Changes to an antibody Fv against a Vibrio HTH cro/C1-type domain-containing protein

Target, an HTH cro/C1-type domain-containing protein from Vibrio: MQPNNVNALPSSSDLTSSSTCQLINELRSKRNRINMSQEDLASFCDTSASHISKIENLRVVPRLDTFLRMCLALNVEVTILTR

Starting Fv: VH: EVQLQESGPSLVKPSQTLSLTCSVTGDSVTSKNWSWIRKFPGNKLEYMGYIESSGSTEYHPSLKSRISITRDTSKNQYYLQLNSVTTEDTATYYCASGPSRVWGAGTTVTVSS VL: DIVLTQSPATLSVTPGDSVSLSCRASQSVSSLLHWYQQKSHESPRLLIKYASTRVSGIPSRFSGSGSGTDFTLSINSVETEDFGMYFCQQLVQFPYTFGGGTKLEIK

Binder residues carry the prefix H: (heavy chain) or L: (light chain) and are numbered sequentially along each chain, not by an antibody scheme. Unprefixed residues belong to the target. All structures and effects described here came from computer models of the complex, not from measurements.

The site comprised the helical residues Lys30, Asn32, Arg33, Ile34, Asp40, Phe44, Leu72, Ala73 and Leu74, and the loop residues Asn35, Met36 and Asn75. In the starting design, H:Pro99, L:Leu32, L:Leu91 and L:Tyr96 gathered around Ile34. L:Tyr50 lay across Met36, Asp40 and Phe44, while L:Lys49 and H:Arg101 formed salt bridges with Asp40. L:Ser30 and L:Val92 rested against Asn75.

The affinity of the H:Ser97→Tyr and H:Gly98→Pro variant was estimated to be close to that of the starting design, which remained the running best. Both original CDR-H3 residues had only grazed Asn35. The proline's backbone hydrogen-bonded to it, but the tyrosine found no lasting partner and L:Ser31 lost contact with Phe44. The gain and the loss may have cancelled.

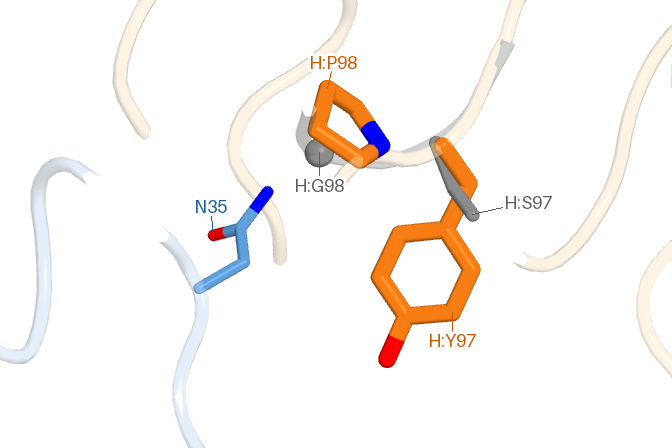
H:Ser97→Tyr and H:Gly98→Pro beside Asn35, with old side chains in gray, new ones in orange and target residues in blue. Here and below, any dashes link polar atoms that lie close in one sampled model; the text follows the consensus of the predictions, so the two can differ.

Were the binder to take on L:Ser28→His, the predicted result would be essentially no change in binding. Serine and histidine alike just brushed Asn75 from CDR-L1, so the imidazole ring added no real contact. The change was not kept.

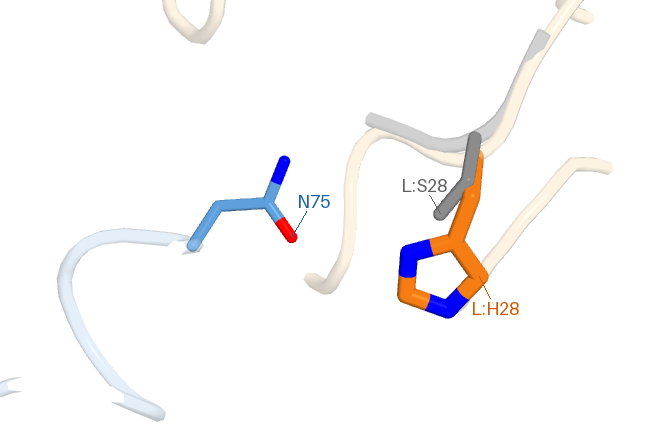
L:Ser28→His, shown with target Asn75.

With L:Tyr50→Ile present, the binder's hold on the target was expected to loosen. The CDR-L2 tyrosine had covered Met36, Asp40 and Phe44, and the variant could not be placed reliably on the target. A short, branched side chain probably could not span that patch as a flat aromatic ring did, and tyrosine stayed.

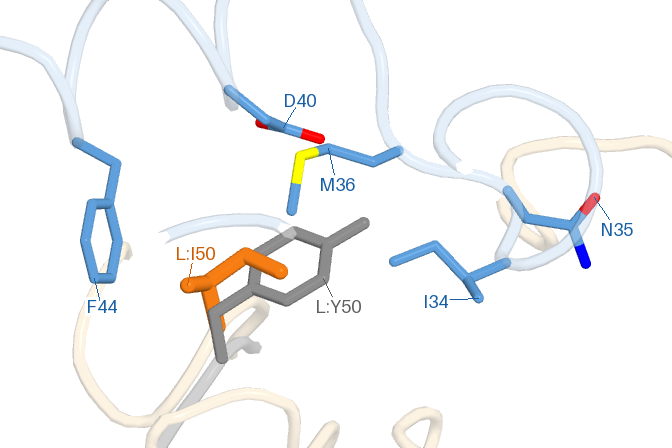
L:Tyr50→Ile, shown with target Ile34, Asn35, Met36, Asp40 and Phe44.

The variant carrying H:Asn33→Asp and L:Val92→Leu had a lower estimated affinity than the running best and was dropped. The CDR-H1 asparagine had hydrogen-bonded to the backbone of Asn32, and the CDR-L3 valine had touched Asn75. No dependable binding geometry emerged. Aspartate lacks asparagine's hydrogen-bond donor and leucine needs more room than valine, so either could have been responsible.

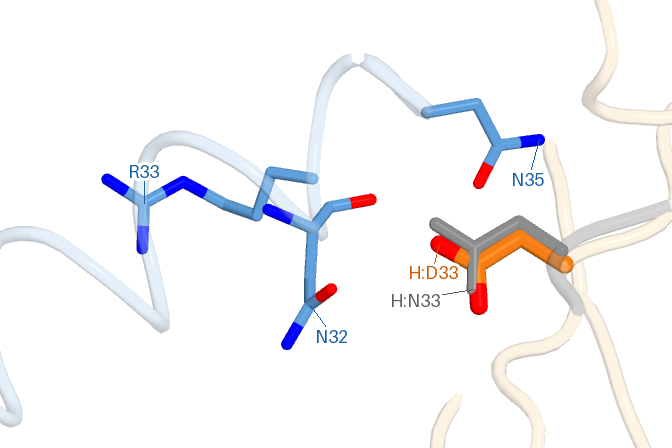
H:Asn33→Asp near target Asn32, Arg33 and Asn35, with the variant laid onto the earlier design's pose.

When the binder took on L:Val92→Ala, the modelled result was an improvement in binding, and this variant became the running best. Alanine kept the contact with Asn75, and its backbone gained a hydrogen bond to Lys30. The smaller side chain may have let CDR-L3 settle more comfortably against the target.

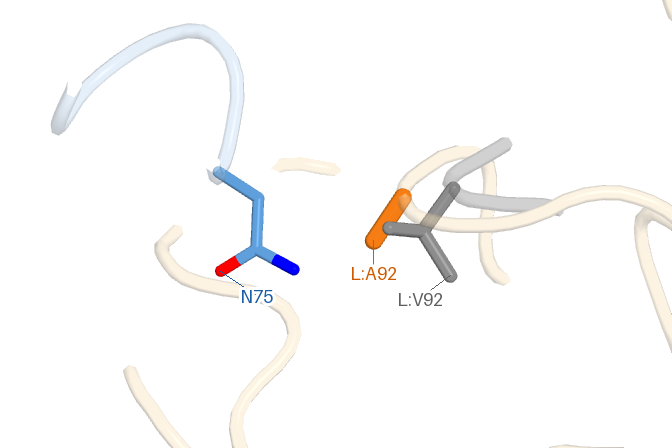
L:Val92→Ala, shown with target Asn75.

With L:Ser28→Phe and L:Val29→Ile in place, the binder's hold was predicted to tighten, and both were carried forward. Where serine had skimmed Asn75, phenylalanine lay against Leu72, a natural hydrophobic partner. Isoleucine stayed as marginal to Asn75 as valine had been. Elsewhere, H:Glu52 gained a salt bridge with Arg33 and H:Asn33 lost a backbone hydrogen bond to Asn35. The new ring contact was a plausible cause, though the two changes were not separated.

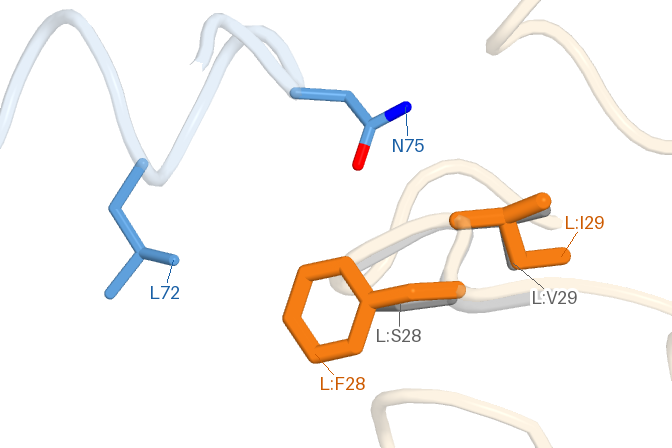
L:Ser28→Phe and L:Val29→Ile, shown with target Leu72 and Asn75.

For the variant combining H:Glu52→Asp, H:Pro99→Phe, L:Ser30→Gly and L:Ala92→Phe, affinity was estimated to be far lower than that of the running best. The replaced residues had supplied, respectively, a salt bridge to Arg33, packing against Ile34 and Asn35, a hydrogen bond to the Leu72 backbone, and contacts with Lys30 and Asn75. Two large rings may have crowded the interface, but the modelled complex was too uncertain to tell. None of the changes was kept.

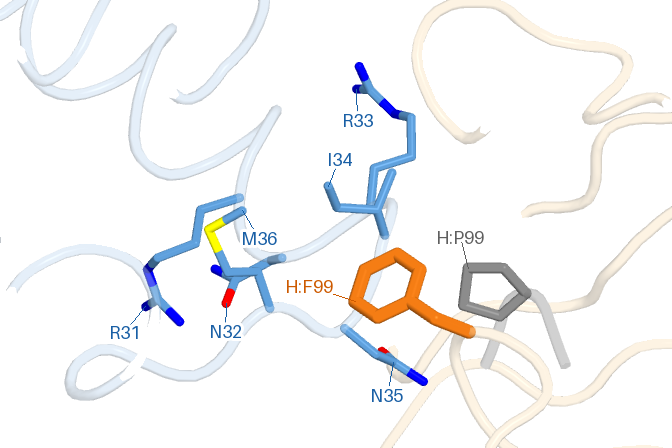
H:Pro99→Phe near target Arg31 through Met36, with the variant laid onto the earlier design's pose.

Had the binder adopted H:Ser97→Thr, L:Ser30→Asp, L:Ser31→Glu and L:Lys49→Arg, the expected result would have been a large loss of binding, so the running best stood. The light-chain serines had engaged Leu72, Asn75 and Phe44, the framework lysine had paired with Asp40, and H:Ser97 had hardly reached Asn35. The new contacts could not be determined. Adjacent carboxylates probably suited neither a backbone carbonyl nor an aromatic surface.

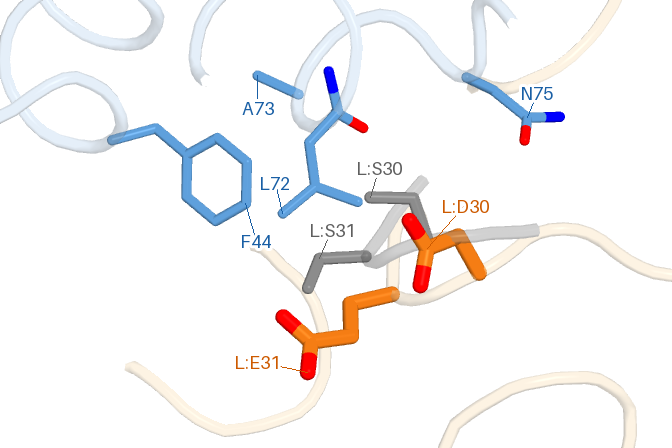
L:Ser30→Asp and L:Ser31→Glu, shown with target Phe44, Leu72, Ala73 and Asn75.

Given H:Tyr50→Gln, H:Gly98→Gln, L:Ser31→Arg and L:Leu32→Asn, the binder's computed hold loosened sharply, and the set was discarded. H:Gln98 added hydrogen bonds to Asn35 and the Arg33 backbone and leaned on Ile34, while L:Arg31 still met Phe44. However, H:Gln50 largely gave up the tyrosine's contact with Arg33, L:Asn32 traded packing against Leu74 and Asn75 for a hydrogen bond to the Ala73 backbone, and L:Leu91 left Ile34. The new polar bonds apparently did not repay the lost packing.

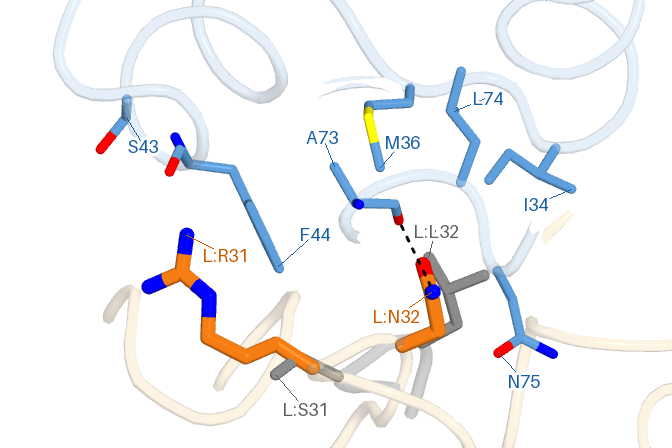
L:Ser31→Arg and L:Leu32→Asn among target residues including Ile34, Phe44, Ala73 and Leu74.

The H:Lys32→Asp, L:Ile29→Val, L:Ser30→Thr and L:Ala92→Val variant had an estimated affinity far below that of the running best and was set aside. The first two positions were peripheral before and after. Threonine touched Asn75 but lacked serine's bond to the Leu72 backbone, and L:Phe28 also left Leu72, losses that may have outweighed new packing of H:Glu52 against Arg33. L:Val92 retained the backbone bond to Lys30, so that bond did not require alanine.

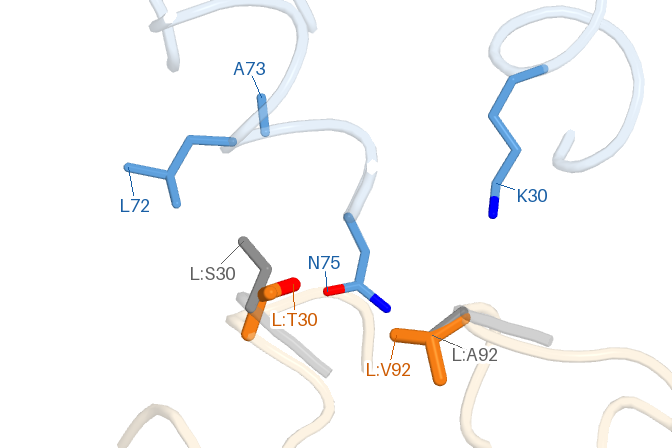
L:Ser30→Thr and L:Ala92→Val, shown with target Lys30, Leu72, Ala73 and Asn75.

When the binder took on H:Tyr50→Leu, H:Glu58→Asp, H:Gly98→Ser and L:Ser30→Thr, predicted binding improved, making this the running best. In CDR-H2, leucine surrendered most of the tyrosine's contact with Arg33, but aspartate formed a salt bridge to that arginine where glutamate had been idle. H:Ser98 gained a backbone hydrogen bond to Asn35. This time L:Thr30 kept the bond to the Leu72 backbone and lay against both Leu72 and Asn75, so its behavior seemed to depend on the surrounding residues. No one change could be credited.

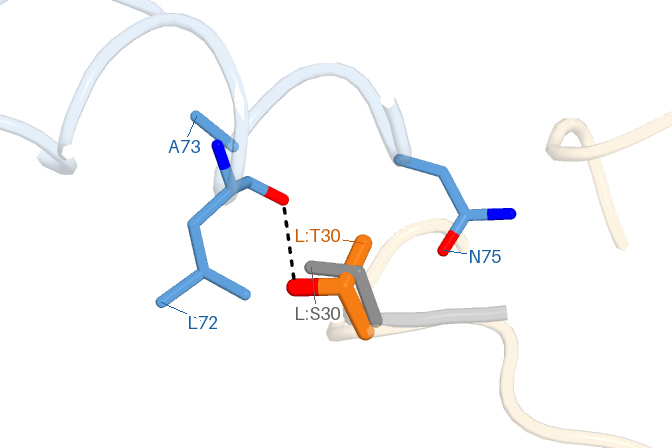
L:Ser30→Thr, shown with target Leu72, Ala73 and Asn75.

With H:Glu52→Asp and L:Tyr96→Ile present, the hold was expected to loosen, and neither was retained. Glutamate had lain along Arg33 and paired with its charge, while the CDR-L3 tyrosine had pressed against Ile34. Neither replacement kept a stable contact, probably because both were too short. H:Asn33 also lost a bond to the Arg33 backbone, although the backbone of L:Phe28 gained one to Asn75.

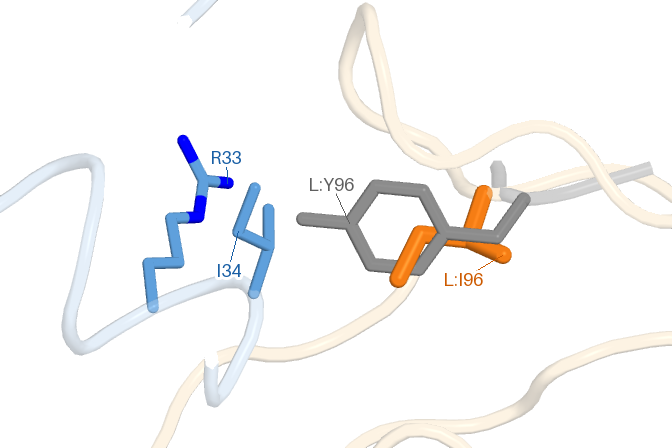
L:Tyr96→Ile, shown with target Arg33 and Ile34.

The L:Leu32→Gly variant's affinity was estimated to be far lower than that of the running best. Leucine had made a hydrophobic contact with Leu74, which glycine could not replace. L:Phe28 also came away from Leu72, and L:Thr30 lost its packing against Asn75. This single change suggested that the leucine both gripped the target and steadied the rest of CDR-L1, and leucine was kept.

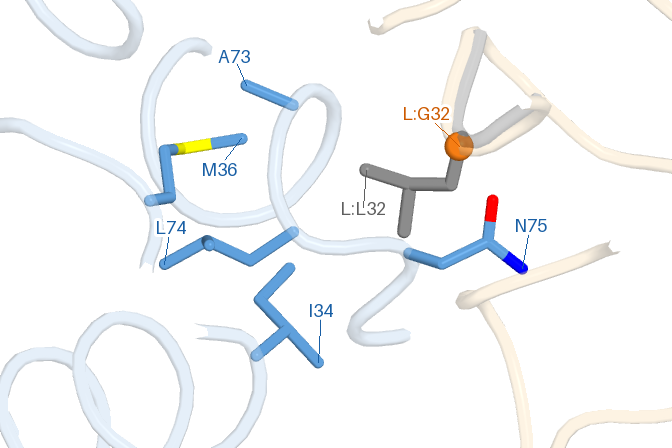
L:Leu32→Gly, shown with target Ile34, Met36, Ala73, Leu74 and Asn75.

Had the binder taken on H:Asp58→Glu, H:Pro99→Phe, L:Leu32→Trp and L:Tyr96→Phe, the predicted result would have been a severe loss of binding. The original residues had held Arg33, Ile34 and Leu74, and no trustworthy arrangement was found for their replacements. Bulky rings in place of proline and leucine may have overfilled the hydrophobic center. The running best was unchanged.

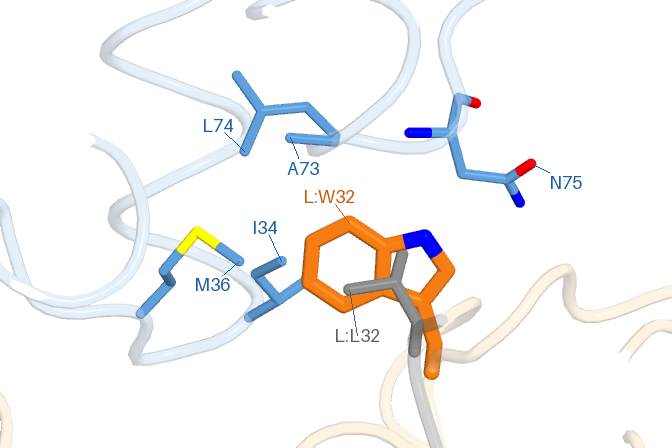
L:Leu32→Trp, shown with target Ile34, Met36, Ala73, Leu74 and Asn75.

With the reversions H:Leu50→Tyr, H:Ser98→Gly, L:Phe28→Ser and L:Ile29→Val, the modelled hold loosened greatly, and they were not adopted. Tyrosine regained its contact with Arg33, but the H:Asp58 salt bridge disappeared, perhaps because the two competed for the arginine. Also gone were the H:Ser98 bond to Asn35, the ring against Leu72 and the L:Thr30 bond to the Leu72 backbone. Both chains thus lost contacts together.

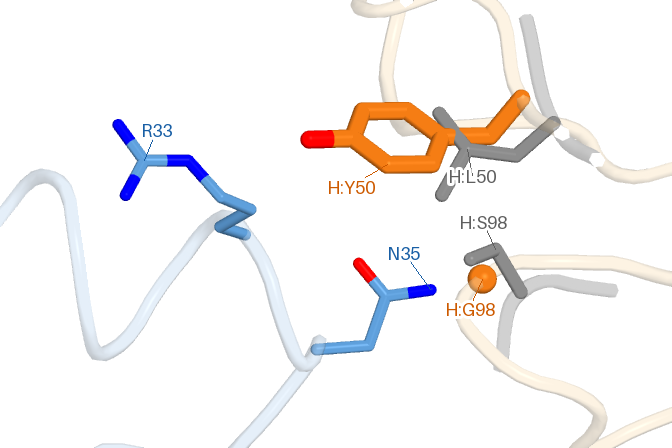
H:Leu50→Tyr and H:Ser98→Gly, shown with target Arg33 and Asn35.

The H:Ser97→Thr and L:Ser31→Lys variant had a higher estimated affinity than the running best and replaced it. Neither residue at H:97 engaged the target steadily, and lysine rested on Phe44 as serine had. L:Phe28 gained a backbone hydrogen bond to Asn75, while H:Ser98 lost its own to Asn35. Lysine's long aliphatic stem may have covered the ring better, but the contacts did not clearly explain the gain.

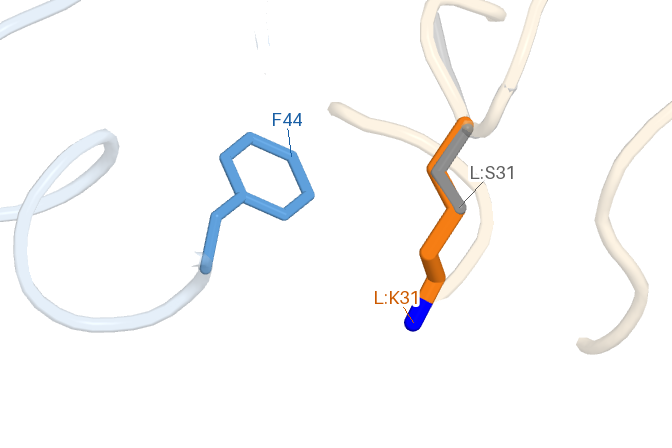
L:Ser31→Lys, shown with target Phe44.

Were the binder to take on H:Thr30→Ser and H:Lys32→Asn, computed binding would stay about the same. In CDR-H1, H:30 made no lasting contact either way, and asparagine merely grazed Asn35 where lysine had had no regular partner. Both positions seemed to lie at the margin of the interface, and the changes were left out.

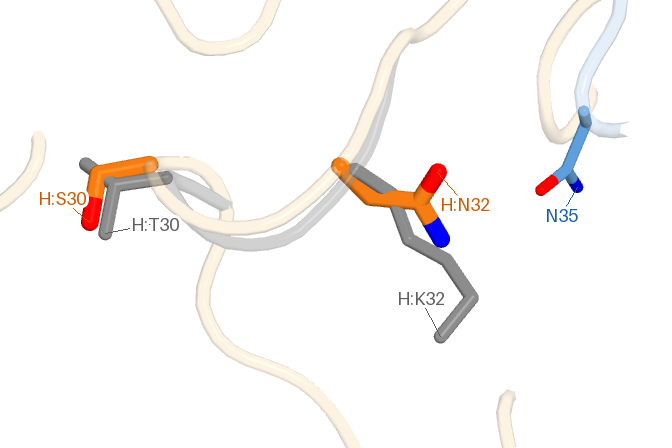
H:Thr30→Ser and H:Lys32→Asn, shown with target Asn35.

The best design overall carried H:Tyr50→Leu, H:Glu58→Asp, H:Ser97→Thr, H:Gly98→Ser, L:Ser28→Phe, L:Val29→Ile, L:Ser30→Thr, L:Ser31→Lys and L:Val92→Ala. It was predicted to bind far better than the starting design, with a confidently modelled interface.

Final Fv: VH: EVQLQESGPSLVKPSQTLSLTCSVTGDSVTSKNWSWIRKFPGNKLEYMGLIESSGSTDYHPSLKSRISITRDTSKNQYYLQLNSVTTEDTATYYCATSPSRVWGAGTTVTVSS VL: DIVLTQSPATLSVTPGDSVSLSCRASQFITKLLHWYQQKSHESPRLLIKYASTRVSGIPSRFSGSGSGTDFTLSINSVETEDFGMYFCQQLAQFPYTFGGGTKLEIK

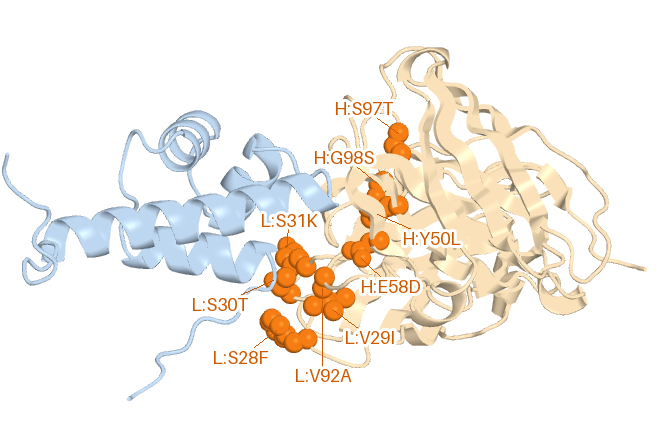
The whole final complex, with the target in pale blue, the binder in pale orange and side chains that differ from the start as orange spheres.

The predictions favored a hydrophobic center around Ile34 and Leu74, built from L:Leu32, L:Leu91, L:Tyr96 and H:Pro99, with the aromatic L:Tyr50 spread over Met36, Asp40 and Phe44. Along Leu72 and Asn75 they favored a ring at L:28, a small hydroxyl-bearing residue at L:30 and alanine at L:92. Charges were matched by the acidic H:Glu52 and H:Asp58 at Arg33 and by L:Lys49 at Asp40, and lysine was accommodated at L:31 beside Phe44.

Single changes gave the clearest predicted preferences: leucine over glycine at L:32, tyrosine over isoleucine at L:50, and alanine over valine at L:92. Combined changes argued, less certainly, for avoiding bulky residues at H:99 and L:92, polar or oversized ones at L:32, acids at L:30 and L:31, and shorter side chains at H:52 and L:96.